# Shaping a minibinder against a HicB antitoxin

The starting design is a helical minibinder of 75 residues, and its target is a type II toxin-antitoxin system HicB family antitoxin from Bacteroidales.

Target sequence: MKTNKTNLLEYKGYYGSVEFDLDSKKLYGQLLGIKGAYIYEGNTLEELENDFKQFVDDYLYDCAHDGVKPQKPNLGSLNVRLKPKTYLMAVREAKREGISLNRYINKAVDSLIGD

Starting design: SEEEAERRRRLVEELASMSLEEILDYFVARASEDYPEAIREIESKMAEVAAVPGPEAARVARMLRSARAYLRFMQ

Co-folded model of the target and the binder:
């Protein structure tokens, strides 16, 4: 079974989406996990990636210039309520493997996503 | 002309003093009133800023392009 390809750009620890607009026939995307509207665009994937990288560089430069700490992407941190039995079993299994519950959950989710 | 060049440079200075969020808030409000006009205004400012050399103008151009992209793809 073939897993889905990820449509994510990555640069300097930031991630961005890849979207296509049928009406304009342009590619676009936004920085993920960052408060604010940081939208980039391009006519080709190469142009889109370059625009994304330039946006990240501009963001980091502005933060440094303004003396503001750059936001870390808020990705993968969420409030989740596990069923009580599931929680207890996960804690037990993580302990058996010698890893944290956080690592155990990540491993389980990675297995479900595939490859 | 020298007069146009000075006007364009002042536009860049004005926009450079604003954050992307401030620029977006302005154009989102304009778009809620008249979307085609908001897009035309952004594109007109982009054209004027493109005629100004230097890194400040380049950054302003990118902010305007991002605002236009937001209105086109995220509204």
């Amino acid at each position: 079974m073939k897993t889905n390809k990820t449509n994510l750009l990555e640069y300097k620890g930031y991630y961005g989406s890849v979207e296509f607009d049928l009406d304009s026939k342009k590619l676009y995307g936004q920085l993920l996990g960052i408060k604010g509207a940081y939208i980039y665009e391009g006519n080709t994937l190469e142009e889109l990636e370059n625009d994304f990288k330039q946006f990240v560089d501009d963001y980091l430069y502005d933060c440094a210039h303004d003396g503001v700490k750059p936001q870390k992407p808020n990705l993968g941190s969420l409030n989740v309520r596990l069923k009580p039995k599931t929680y207890l079993m996960a804690v037990r299994e993580a302990k058996r493997e010698g890893i944290s519950l956080n690592r155990y959950i990540n491993k389980a989710v990675d297995s479900l996503i595939g490859d | 002309s020298e007069e146009e060049a000075e006007r364009r440079r002042r536009l860049v200075e004005e926009l450079a003093s604003m954050s992307l969020e401030e620029i977006l808030d302005y154009f989102v409000a304009r778009a809620s009133e008249d979307y085609p006009e908001a897009i035309r205004e952004i594109e007109s400012k982009m054209a004027e800023v493109a005629a100004v050399p230097g890194p400040e103008a380049a950054r302003v151009a990118r902010m305007l392009r991002s605002a236009r992209a937001y209105l086109r793809f995220m509204q």

The binder sits on the target mainly through its helix 4. Binder R59, R62 and R65 pair with D62, D58 and D51 on a helical face of the target. Further along, binder S66, A69, Y70 and M74 gather around the target's strand residue I39, while F73 lies against the target's D21, Y28 and E41. From helix 2, binder L20 reaches Y38 in a target loop.

All structures and binding effects here come from computational modelling of the complexes, and none is measured. Each candidate is built on the current lead, the best design so far, and compared with it. Edits always name binder residues.

## Helix 4 and the target's strands

The first edit, R65D, replaces an arginine that rests against the target's E41 and forms a salt bridge with its D51. It is predicted to impair binding, and the starting design remains the lead. The model cannot place this candidate reliably, probably because aspartate brings negative charge between acidic neighbours.

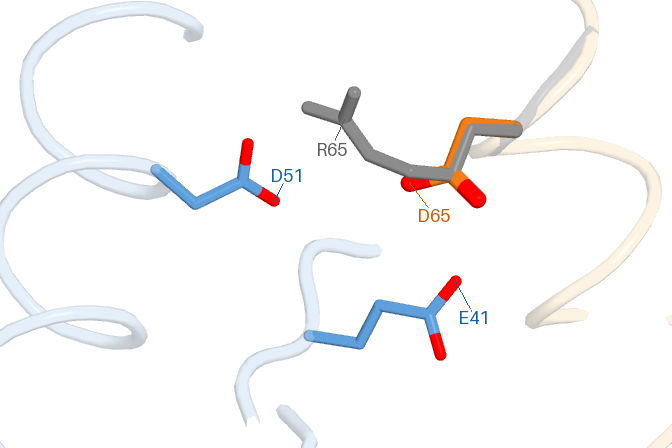
R65D overlaid on the lead's pose near target E41 and D51, with the old side chain gray, the new one orange and target residues blue. These views use one predicted model apiece and draw its polar contacts as dashes; the text follows the consensus of the predictions, so the two can differ.

The next candidate combines L20H, A69R and Y70W. In the lead, L20 touches the target's Y38, A69 its I39, and Y70 its A37 and I39. Together the edits are predicted to improve binding, and all three are carried forward.

H20 keeps the contact with target Y38, extends to F55 and D58, and hydrogen bonds to D58 and, through its backbone, to D62. R69 forms salt bridges with target D21 and E41 and lies against Y28 and I39, while W70 keeps the tyrosine's partners. The new polar pairings plausibly outweigh losses such as binder R68's bridge to target E41, though no single edit can be credited.

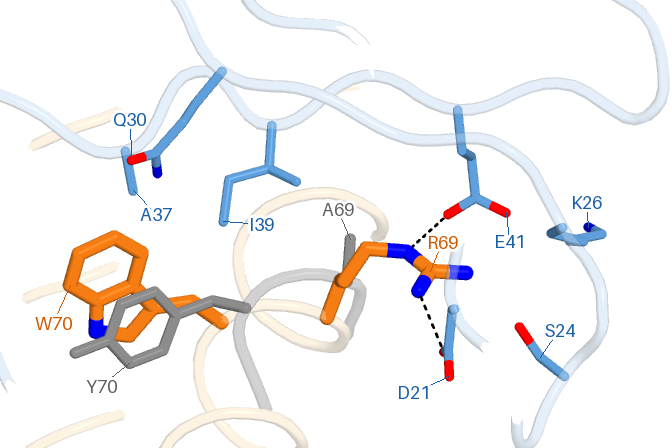
A69R and Y70W among target D21, K26, A37, I39 and E41.

S66W changes a serine that hydrogen bonds to the backbone of target A37 and I39 and nestles against I39 and F55. The prediction is sharply impaired binding, so serine stays. No dependable pose emerges, which suggests that the indole is too large for this spot and cannot replace the hydroxyl.

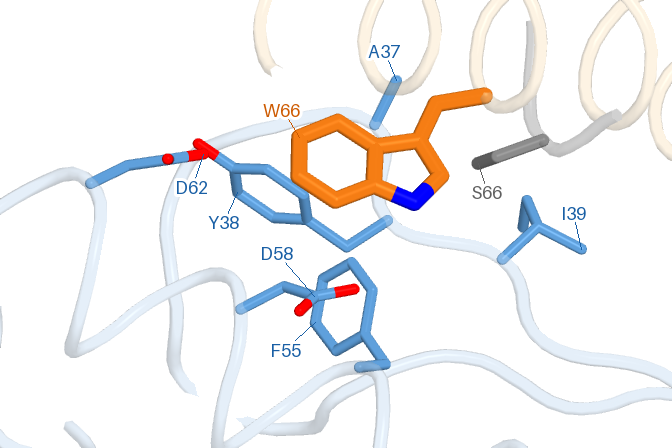
S66W beside target A37, Y38, I39 and F55.

H20G, I42L and R69S come together. H20 contacts the target's Y38, F55, D58 and D62, R69 bridges to its D21 and E41, and I42 in helix 3 has no lasting target contact. This set is predicted to impair binding greatly and is dropped. The binder shifts, with G20 and L42 making no consistent contact, and S69 keeping only target I39 and a hydrogen bond to E41. Losing the histidine's contacts and the arginine's charge together is a likely cause.

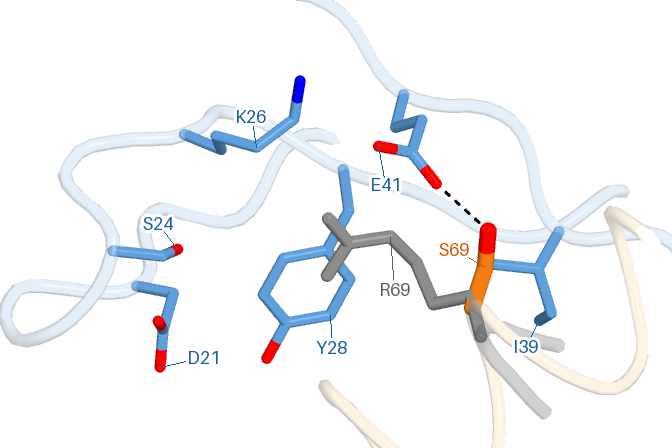
R69S facing target D21, Y28, I39 and E41.

R59K exchanges one positive side chain for another, where arginine lies along the target's D58 and Y61 and pairs with D62. Binding is predicted to be much impaired, and the lead is unchanged. The complex has no trustworthy pose. Charge alone seems insufficient here: arginine's flat guanidinium group offers packing and hydrogen-bond geometry that lysine lacks.

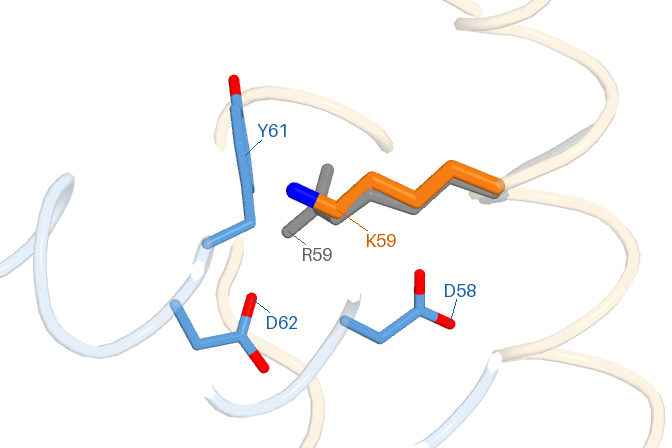
R59K overlaid on the lead's pose near target D58, Y61 and D62.

F73L alters the phenylalanine that now rests on the target's Y28. The edit is predicted to improve binding and joins the lead. Leucine keeps the Y28 contact, and binder R69 now also packs against target E41. The smaller side chain may let the nearby arginine settle, although the contacts change little.

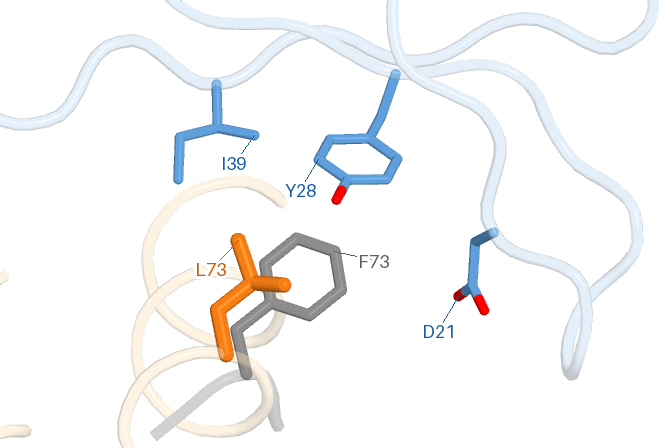
F73L next to target D21, Y28 and I39.

Another candidate carries R65K, S66R and W70H. R65 pairs with target D51, S66 holds the backbone of target A37 and I39, and W70 covers those same residues. A large impairment of binding is predicted, and none of the edits is kept.

K65 preserves the arginine's contacts, and R66 gains salt bridges to target D51 and D58. However, the backbone hydrogen bonds at position 66 vanish, H70 touches only target I39, and binder H20 lets go of target D58. New salt bridges apparently do not make up for a disturbed fit.

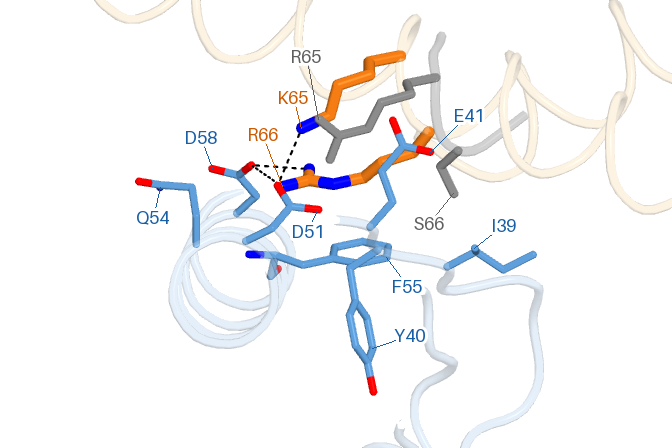
S66R and R65K near target I39, E41, D51, F55 and D58.

## Around the acidic helical face

V60A trims a helix 4 valine that has no regular contact with the target. It is predicted to impair binding, so valine is retained. Alanine makes no contact either, but the neighbouring binder R59 stops packing against target D58. The valine may help position that arginine indirectly.

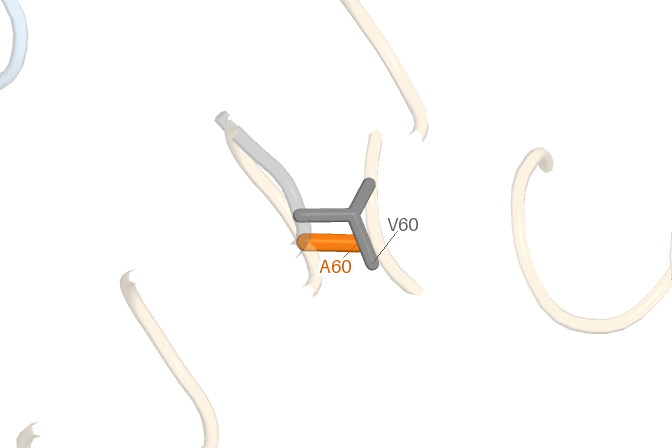
V60A, with no target residue close enough to be drawn.

R59M, R62Y and R69Y replace arginines that pair with the target's D62, its D58, and its D21 and E41, respectively. R62 also hydrogen bonds to target Q54 and packs against Q54 and F55. Modelled binding is severely impaired, and the lead stands. The candidate finds no reliable placement, as might be expected when so much positive charge leaves an acidic interface.

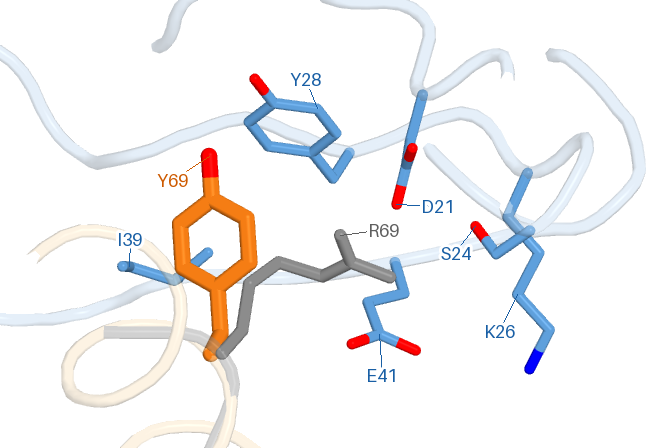
R69Y overlaid on the lead's pose near target D21, Y28, I39 and E41.

Next come S19T, R59E and S66A. The loop residue S19 touches target D62, R59 forms a salt bridge with it, and S66 bonds to the target's backbone. The combination is predicted to impair binding heavily and is set aside. Its pose is uncertain. Glutamate probably repels target D58 and D62, and alanine has no hydroxyl for the backbone, but their separate costs are unknown.

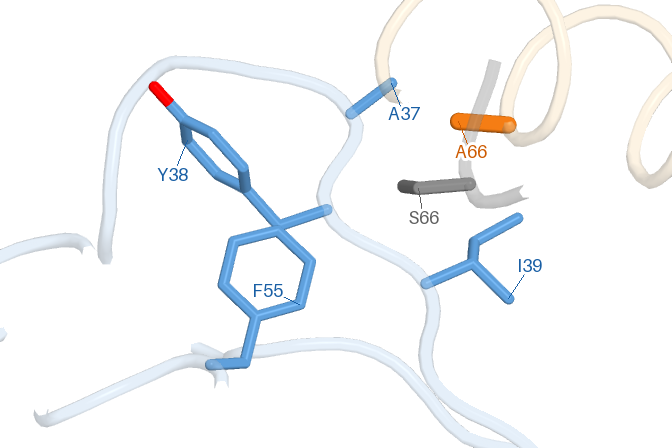
S66A beside target A37, Y38, I39 and F55.

L24F, R69H and L73M touch both binding helices. L24 leans on target A37, R69 bridges to target D21 and E41, and L73 meets target Y28. The predicted effect is impaired binding, and the edits are discarded. F24 keeps its partner, M73 only grazes target Y28 and I39, and H69 packs against those residues without any salt bridge. A shorter, mostly neutral histidine probably suits this acidic patch less well than arginine.

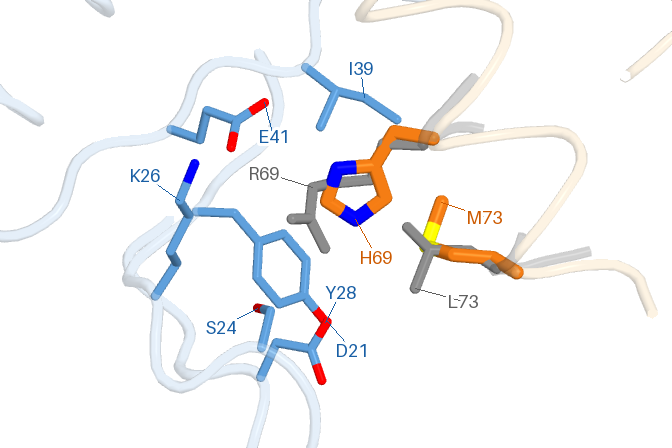
R69H and L73M among target D21, Y28, I39 and E41.

M63G removes the side chain of a helix 4 methionine with no persistent target contact. It is predicted to improve binding greatly, and this candidate becomes the current lead. Glycine makes no steady contact either. Binder W70 moves from target A37 to G36, and R69 loses its packing against target E41 but keeps the salt bridge. These small changes do not explain the gain. Glycine usually destabilizes helices, but here less bulk may let the binder seat more closely.

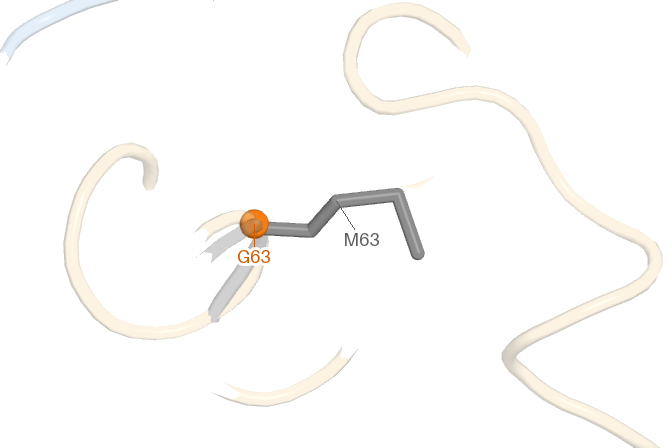
M63G, with the previous binder overlaid on the new pose and no target residue close enough to be drawn.

R59Q puts a neutral amide where arginine contacts the target's D58, Y61 and D62. Predicted binding is strongly impaired, so R59 remains. The model again settles on no clear pose. With the lysine result, this suggests that the site needs both arginine's charge and its shape.

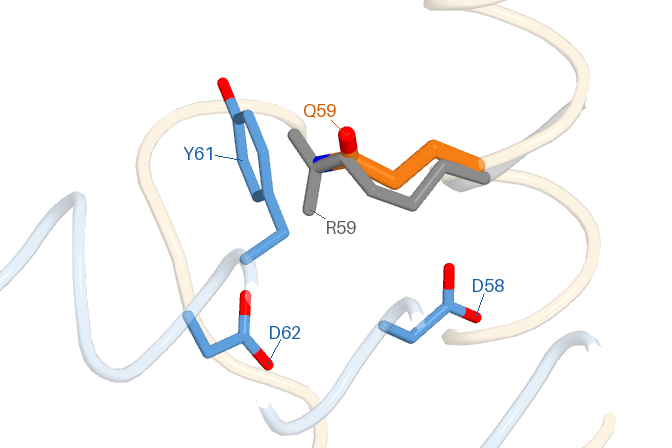
R59Q overlaid on the lead's pose near target D58, Y61 and D62.

## Helix 2 and the middle of helix 4

In helix 2, E21Q neutralizes a glutamate that lies against the target's K35 and forms a salt bridge with it. The edit is predicted to impair binding and is not adopted. Glutamine rests on target A37 instead. The lost charge pair is the likely cost, since this part of the target offers a positive partner.

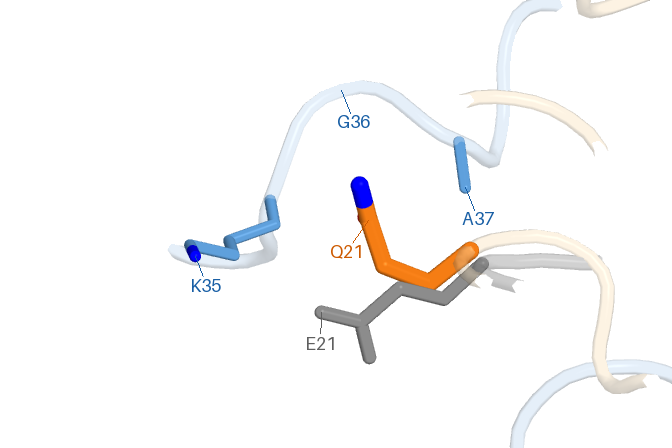
E21Q near target K35, G36 and A37.

R62F substitutes an aromatic ring for the arginine that engages the target's Q54, F55 and D58. The model predicts far poorer binding, and arginine is kept. No convincing pose is found. Phenylalanine could in principle pack against target F55, but it supplies neither the hydrogen bond to Q54 nor the salt bridge to D58.

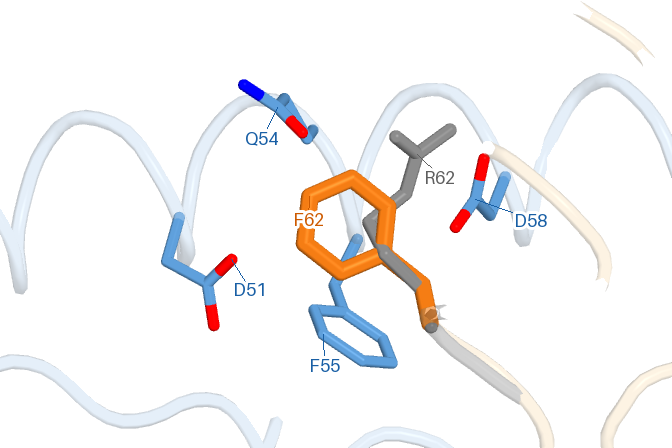
R62F overlaid on the lead's pose near target D51, Q54, F55 and D58.

S66W returns, now on a lead carrying G63 and L73, where serine still bonds to the backbone of target A37 and I39. Once more it is predicted to impair binding severely and is rejected. The pose remains unresolved, so removing the nearby methionine does not appear to make room for tryptophan.

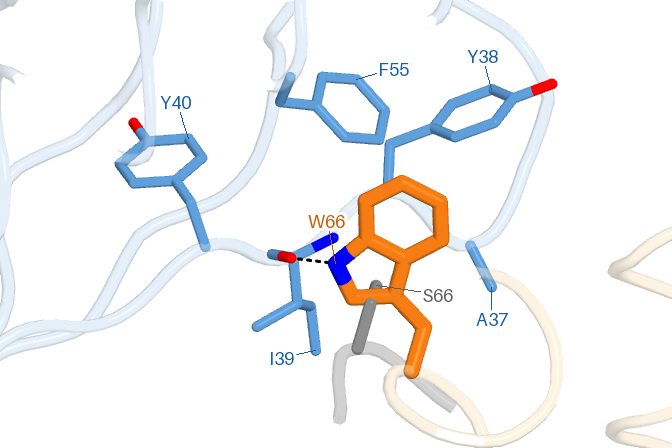
S66W beside target A37, Y38, I39, Y40 and F55.

W70T shrinks the side chain that covers the target's G36 and I39. Binding is predicted to suffer greatly, and tryptophan stays. Threonine only brushes target A37 and I39. A broad ring probably suits this surface because it can lie across both the exposed glycine backbone and the isoleucine.

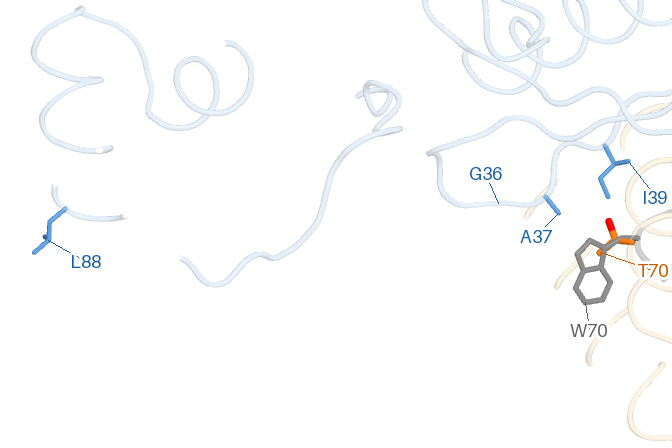
W70T near target G36, A37 and I39.

R65Q revisits the arginine that packs against target E41 and bridges to D51. The edit is predicted to impair binding substantially, leaving the lead as it is. Glutamine keeps the E41 contact and hydrogen bonds to D51. Because the partners are unchanged, the missing positive charge is the likeliest explanation.

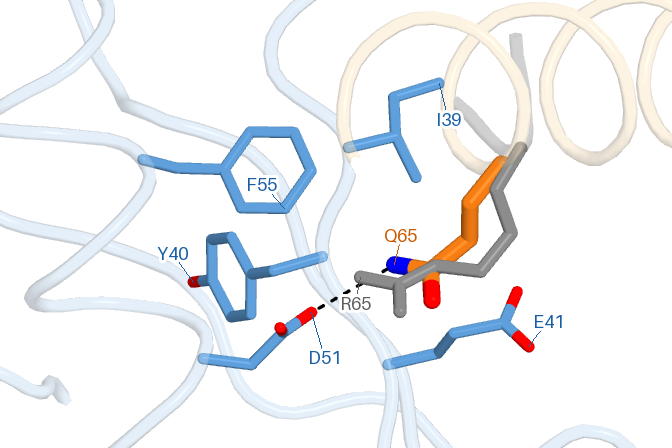
R65Q among target I39, E41, D51 and F55.

E21D, L24V and L73I change residues that contact the target's K35, A37 and Y28, respectively. Together they are predicted to impair binding by a wide margin, and they are left out. I73 keeps its partner, but binder D21 and V24 scarcely reach the target's loop, and the K35 salt bridge disappears. Binder H20 also loses its contact with target F55 and its hydrogen bond to D58. The shorter side chains may loosen the hold of helix 2.

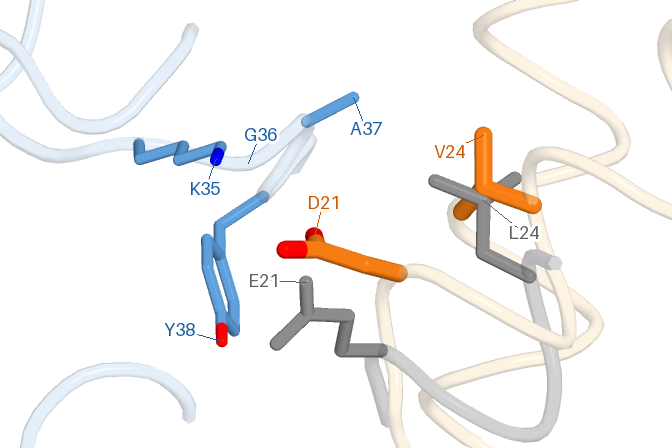
E21D and L24V facing target K35, G36, A37 and Y38.

## The whole interface

The best design overall is the lead established by M63G, carrying L20H, M63G, A69R, Y70W and F73L. It has a confidently modelled interface and is predicted to bind far better than the starting design.

Final design: SEEEAERRRRLVEELASMSHEEILDYFVARASEDYPEAIREIESKMAEVAAVPGPEAARVARGLRSARRWLRLMQ

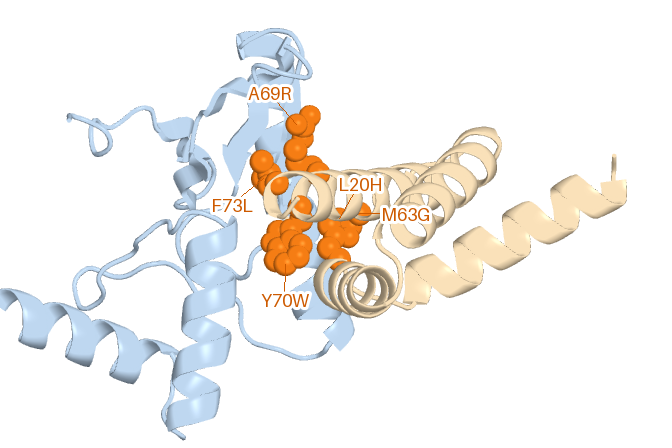
The final complex, with the target pale blue, the binder pale orange and the side chains that differ from the start as orange spheres.

The predictions favor a row of arginines along helix 4, with binder R59, R62 and R65 meeting target D62, D58 and D51, and R69 meeting target D21 and E41. Single edits support the first three, while the case for R69 rests on combined edits. Within that row they favor a small hydrogen-bonding serine at 66, followed by a broad aromatic at 70 over target G36 and I39, and leucine at 73 against target Y28.

On helix 2, the favored design has histidine at 20 reaching target D58, glutamate at 21 pairing with target K35, and leucine at 24 on target A37. Positions without steady target contact matter too, with valine preferred to alanine at 60 and glycine to methionine at 63.

The predictions argue against neutralizing or reversing the arginines' charge, using even lysine at 59, crowding position 66, and shortening the side chains that reach the target's loop.